# Shaping a minibinder against a NUDIX hydrolase

A tryptophan sits on a loop of our target, a NUDIX hydrolase from Streptomycetaceae, offering a broad aromatic surface. The site also includes a second tryptophan, several arginines, a glycine-rich stretch and a helix lined with small nonpolar residues. Every structure and outcome here comes from computational prediction, and no binding was measured.

Target sequence: MVVPAPRLRRVALVVLLDRCRRTALLVQWAGAWAPLAGGVGFGSSYEVAAAAVARVRTGSAEVRYGAVVGHVWATGPAWSGTRVERRLLLAVPAGPLDAQAVRNLAEAGPLPARWWTAAELRESGVPVRPPELPEVVDGYLDGRLPDGPLTLDWR

Starting binder, 89 residues: MSEEEREDLEAFRKLMELAEKRDHSPVEVVIKGKKYTVKFVDGEAEKIGNTIYAEFDLRLADGSFMDVNIAYDAEKDVVVHLYAFTYRQ

Predicted complex (target, then binder):
Amino acid sequence: MVVPAPRLRRVALVVLLDRCRRTALLVQWAGAWAPLAGGVGFGSSYEVAAAAVARVRTGSAEVRYGAVVGHVWATGPAWSGTRVERRLLLAVPAGPLDAQAVRNLAEAGPLPARWWTAAELRESGVPVRPPELPEVVDGYLDGRLPDGPLTLDWR
Amino acid sequence: MSEEEREDLEAFRKLMELAEKRDHSPVEVVIKGKKYTVKFVDGEAEKIGNTIYAEFDLRLADGSFMDVNIAYDAEKDVVVHLYAFTYRQ
Repeated sequence: MVVPAPRLRRVALVVLLDRCRRTALLVQWAGAWAPLAGGVGFGSSYEVAAAAVARVRTGSAEVRYGAVVGHVWATGPAWSGTRVERRLLLAVPAGPLDAQAVRNLAEAGPLPARWWTAAELRESGVPVRPPELPEVVDGYLDGRLPDGPLTLDWR
Repeated sequence: MSEEEREDLEAFRKLMELAEKRDHSPVEVVIKGKKYTVKFVDGEAEKIGNTIYAEFDLRLADGSFMDVNIAYDAEKDVVVHLYAFTYRQ
């Protein structure tokens, strides 16, 4: 008798950053402001999925992807027996964004979207998922993130 | 209800059924006005209030992946958001 192993679903979380304005593009999903997200296909990688998510949003604008900066260890509320792992990647456009590009990126998808500074997120008190996002964004922009990925919550 | 809204709701129902049954058989769905033959690979759903937020990882006939994200209002029985993207391995 073979006992099935729990299935692992992998999700890439992608934060598009505007370094000049110190803002992160977030969307409203599932009751919170969250990064762009995309499932990682079997046999694929977080980096490939993250690139696809970013490319859909930017319309093929050139972006640089950092190493994985955060890891969410959670058993999701997915269908029975499925565990969900999430990894957070930051995507930085290759060149500066002008005001029209900033507006276009916020308006490119069907979900409500907004560019946020970390300070705005903290001051507003809006739900943010993962809740550590403001600290991750500021940490990255200030060059203070540790070498390995941070452990993040999903609540 | 518009044709797109009807197609979105039909896609949601097909994909949810496949996910609940863990059925990986090929099915046809219409996503953003285009017909695809897809296999359900995995996904998740979360209910918040009267809205179900579902994410489906699919495999297309040509071997590429499609990620479909749906917000479904269970009270009104309508898909209020759907977005999808496709990528190669």

The binder faces this site with a β-sheet and part of a helix. Each design modifies the baseline, meaning the best binder so far, which is initially the starting sequence.

## 1. F85Y

Binder F85, on strand 5, rests against the target's G38 and helix residues A52, V53 and V56. Relative to the baseline, F85Y is predicted to bind worse.

The tyrosine hydrogen-bonds to the backbone of target A37, but of its old partners keeps only V56. Contacts made by binder V41, F65 and D67 also disappear, so accommodating the hydroxyl may cost too much in this setting. We keep F85.

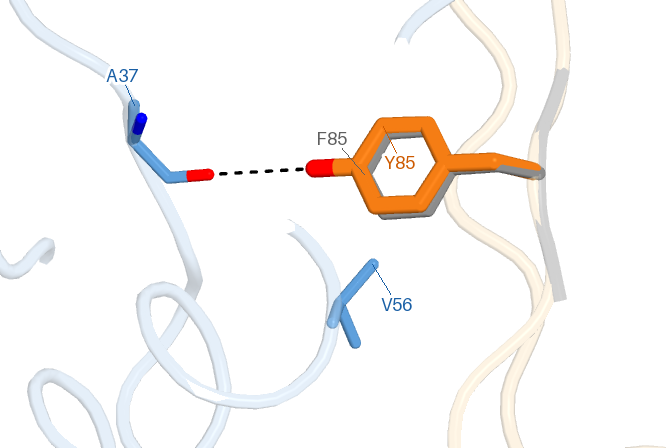
F85Y beside target A37 and V56, with the old binder laid onto the new pose, the old side chain gray, the new one orange and target residues blue. Throughout, dashed lines are the polar contacts of just the one model drawn; the text follows the consensus of the predictions, so the two can differ.

## 2. I70V

Binder I70, on strand 4, only grazes target W29. With I70V, the complex is predicted to be about as stable as before.

Valine grazes the same ring, suggesting that the missing carbon contributes little to the interface. The baseline is unchanged.

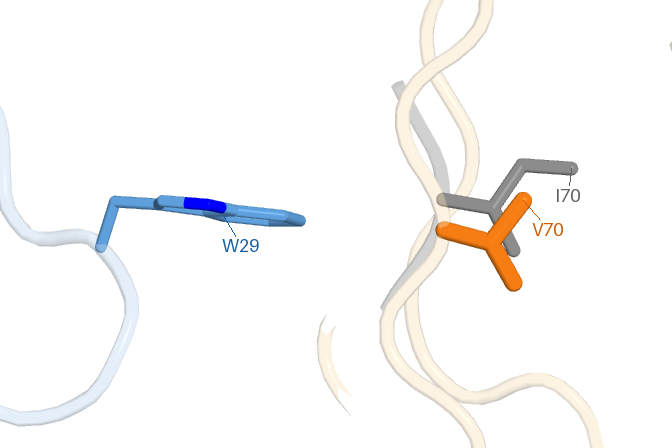
I70V near target W29.

## 3. N69Y

The neighboring binder residue, N69, lies against target W29. Predicted binding under N69Y is greatly improved.

Tyrosine keeps that contact and reaches target L111, while binder E55 gains contact with W29 and binder A71 loses it. Asparagine's amide may suit this nonpolar patch poorly, though one substitution cannot separate removing the amide from adding a ring. This design becomes the baseline.

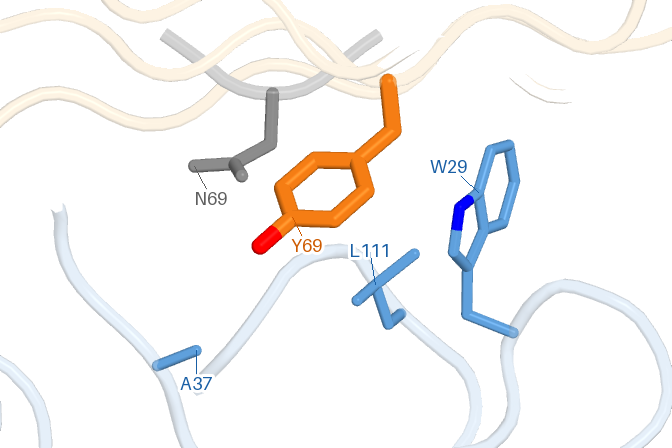
N69Y with target W29, A37 and L111.

## 4. E55D+A71M

Binder E55, on strand 3, forms a salt bridge with target R9 and touches W29, which binder A71 on strand 4 only skims. We make both substitutions, and the predicted outcome is a decline.

The shorter aspartate keeps the bridge but leaves W29, while methionine settles against that ring. Either reduced reach or added bulk could be responsible, and neither substitution is retained.

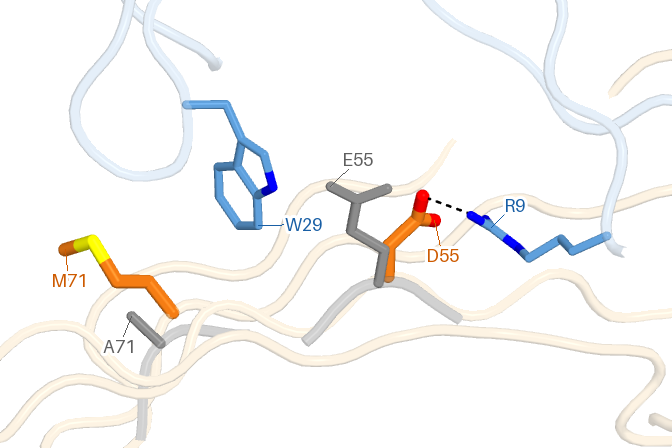
E55D+A71M with target R9 and W29.

## 5. F56I

Binder F56, on strand 3, leans on W79, the target's loop tryptophan. Compared with the baseline, F56I is expected to bind less well.

Isoleucine hardly reaches the indole, and binder V41 and D42 lose contacts with target R7 and R9, respectively, despite gains elsewhere. A flat ring likely covers W79 better than a shorter, branched chain can. F56 stays.

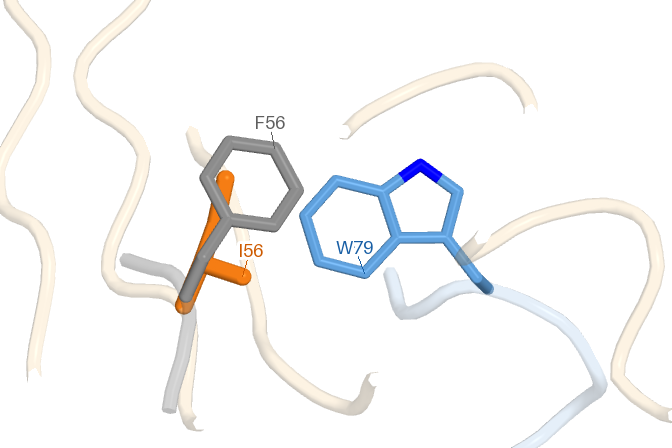
F56I beside target W79.

## 6. Y69S

Binder Y69 spans target W29 and L111. Assuming the binder acquires Y69S, the modelled complex is about as stable as before.

Serine touches W29 but not L111, and binder A71 regains its W29 contact as E55 loses its own. The large gain in design 3 therefore seems not to require a ring. Removing asparagine may matter more, although the contacts do not explain why. The baseline keeps Y69.

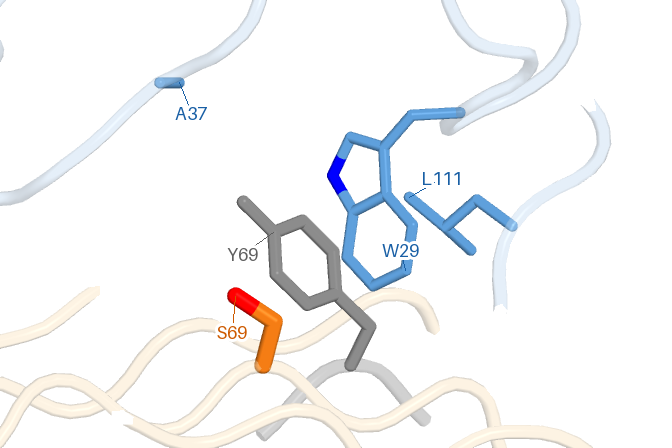
Y69S with target W29, A37 and L111.

## 7. E44I

Binder E44, on strand 2, lies along target R9 and forms salt bridges with R9 and R86. Under E44I, binding is expected to be impaired.

Isoleucine touches target G76 and V84 instead. That nonpolar contact apparently cannot replace a carboxylate between positive charges, so we keep E44.

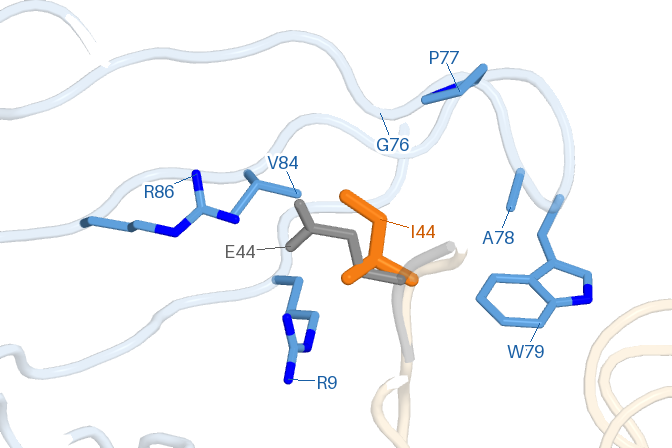
E44I with target R9, G76, V84 and R86.

## 8. Y83R

Binder Y83, on strand 5, nestles against target W29, P110 and L111. We substitute arginine, and predicted binding declines.

Only the P110 contact survives, and binder V41, F65 and Y87 also lose interactions. A flexible, charged side chain probably fills this nonpolar corner less well than a ring. Y83 remains.

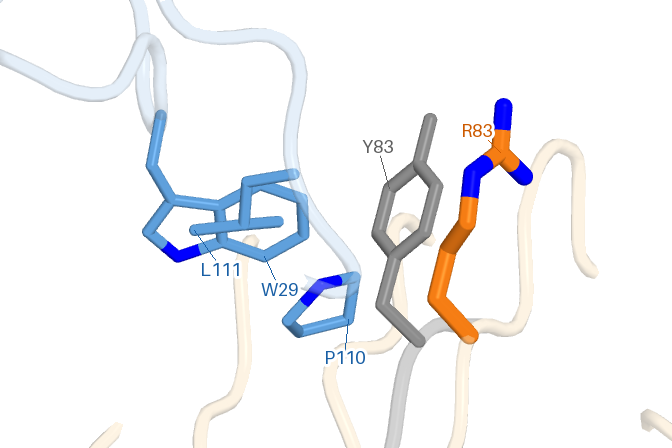
Y83R with target W29, P110 and L111.

## 9. E55F+Y69L

Binder E55 pairs with target R9 and touches W29, while binder Y69 contacts W29 and L111. Relative to the baseline, E55F+Y69L is predicted to bind better.

Phenylalanine gives up the salt bridge and meets target A37. Leucine retains W29 alone, and binder F85 picks up target L111. A more nonpolar center may suit this surface, especially as other binder acids lie near R9, but we cannot credit either substitution separately. Both enter the baseline.

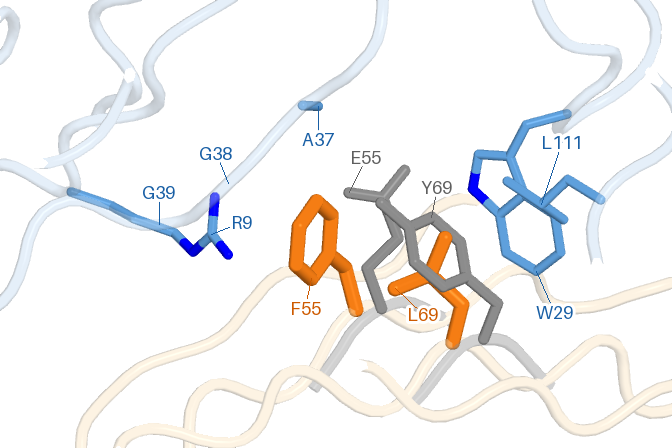
E55F+Y69L with target R9, W29, A37 and L111.

## 10. F65Y

Binder F65, on strand 4, sits against target G41. Given F65Y, the computed stability of the complex is essentially unchanged.

Tyrosine keeps that contact and adds a hydrogen bond to the backbone of target F42. Such a bond may merely replace one made with water. The baseline retains F65.

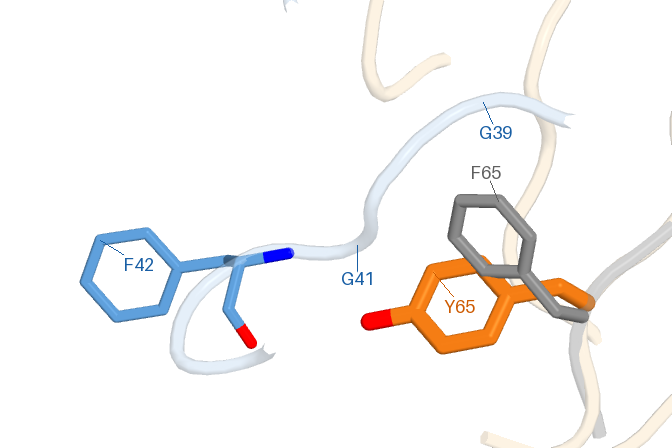
F65Y with target G39, G41 and F42.

## 11. F85Y

In the present baseline, binder F85 touches target P110 and L111. Under F85Y, predicted binding is improved.

Tyrosine hydrogen-bonds to the backbone of target A37 and contacts V56 and P110. Binder L69 now reaches target L111, and binder Y83 reaches P112. The same A37 bond forms in design 1, where the prediction worsens, so the intervening substitutions at binder positions 55 and 69 likely let the hydroxyl fit without disrupting its surroundings. Y85 joins the baseline.

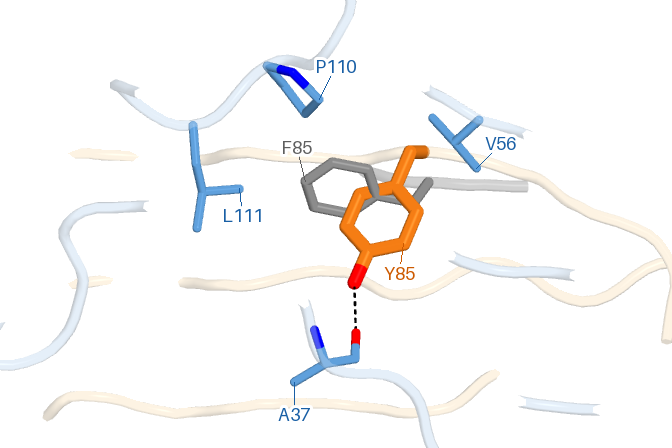
F85Y with target A37, V56, P110 and L111.

## 12. Y85L

Binder Y85 links the target's A37 backbone with V56 and P110. We introduce Y85L, and the modelled result is weaker binding.

Leucine contacts target V53 and V56 but cannot make the hydrogen bond. Binder L69 and Y83 also lose contacts, while F55 and D67 gain some. In this background, tyrosine's length and hydroxyl seem to help seat the sheet, and we keep it.

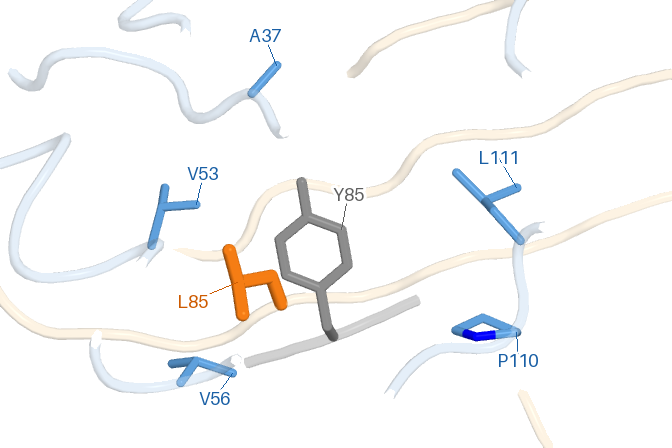
Y85L with target A37, V53, V56 and P110.

## 13. D42L

Binder D42, on strand 2, forms a salt bridge with target R7 and rests against R9. Relative to the baseline, D42L is predicted to bind far worse.

Leucine touches both arginines but offers neither a countercharge. Farther away, binder L69 loses target L111, and binder Y83 loses W29 and P112. The lost charge pairing is the likely cause, perhaps compounded by this rearrangement. D42 stays.

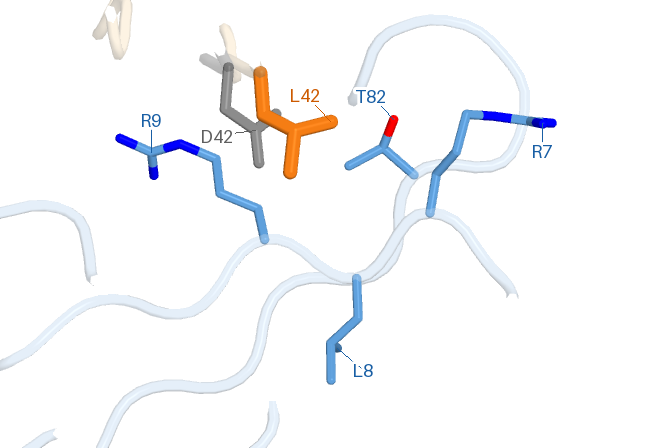
D42L beside target R7 and R9.

## 14. G43E+Q89L

Binder G43, on strand 2, lightly brushes target R9 and W79. The binder's terminal Q89 hydrogen-bonds to target S44 and the backbone of G39 and G41, and touches A49. With both substitutions, the complex is expected to be less stable.

E43 makes a backbone hydrogen bond to target R7, and binder D42 gains a bridge to R9, but L89 only skims target A52 and R55. Losing glutamine's hydrogen bonds is a plausible cause, though replacing glycine could also contribute. Neither substitution is kept.

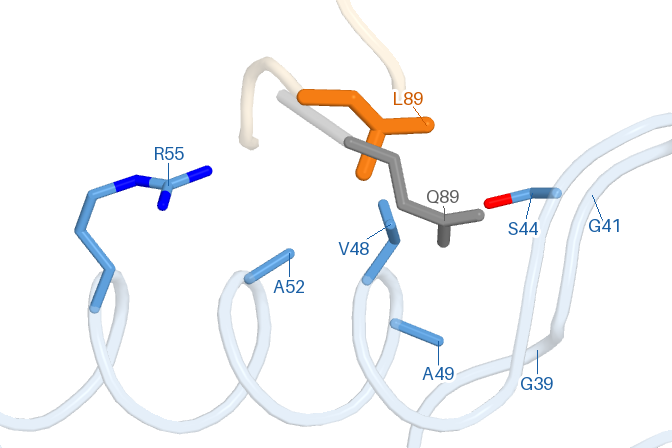
Q89L with target G39, G41, S44, A49, A52 and R55.

## 15. D42L+Y87L

Binder D42 pairs with target R7 and touches R9, while binder Y87, on strand 5, lies against target A52. Under D42L+Y87L, predicted binding is impaired.

L42 again lacks the salt bridge, and L87 contacts target G38, A52 and V53. The decline is milder than with D42L alone, so Y87L may partly compensate, but it is never tested by itself. The baseline stands.

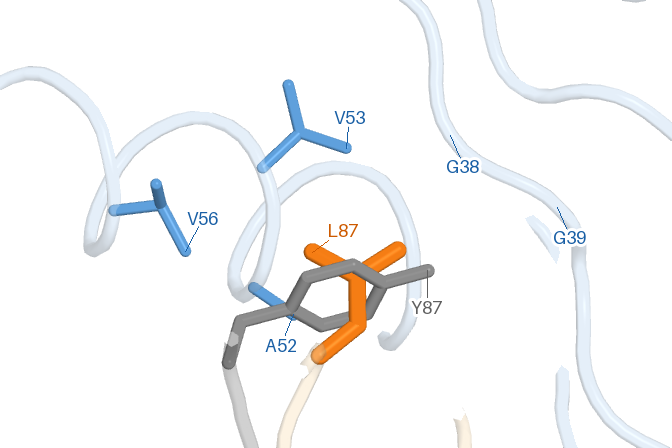
Y87L with target G38, A52 and V53.

## What the target asks of a binder

The best binder is design 11, which differs from the start by E55F+N69L+F85Y. It is predicted to bind far better than the starting design, and its interface is modelled with confidence.

Final sequence: MSEEEREDLEAFRKLMELAEKRDHSPVEVVIKGKKYTVKFVDGEAEKIGNTIYAFFDLRLADGSFMDVLIAYDAEKDVVVHLYAYTYRQ

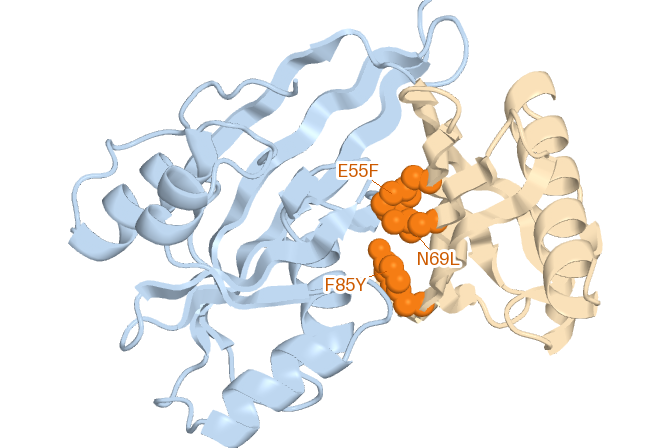
The final complex, with the target pale blue, the binder pale orange and side chains that differ from the start shown as orange spheres.

The predictions favor acids opposite the target's arginines: binder D42 for R7, and binder E44 for R9 and R86. They also favor rings against the tryptophans, with binder F56 on target W79 and binder Y83 in the corner formed by target W29 and P110 to P112.

In the center, the favored combination is binder F55 and L69, although position 69 tolerates serine about as well as tyrosine in an earlier background. With that pair present, tyrosine is preferred at binder position 85, where it bonds to the target's A37 backbone. Binder Q89 appears to suit the target's glycine-rich stretch, though that evidence comes from a paired substitution. The conservative changes at binder positions 65 and 70 make little predicted difference.

The models argue against nonpolar side chains at binder positions 42 and 44, an aliphatic replacement for F56 or Y85, arginine at 83 and the original asparagine at 69. They also caution against judging a hydrogen bond in isolation, since its predicted value depends on the residues around it.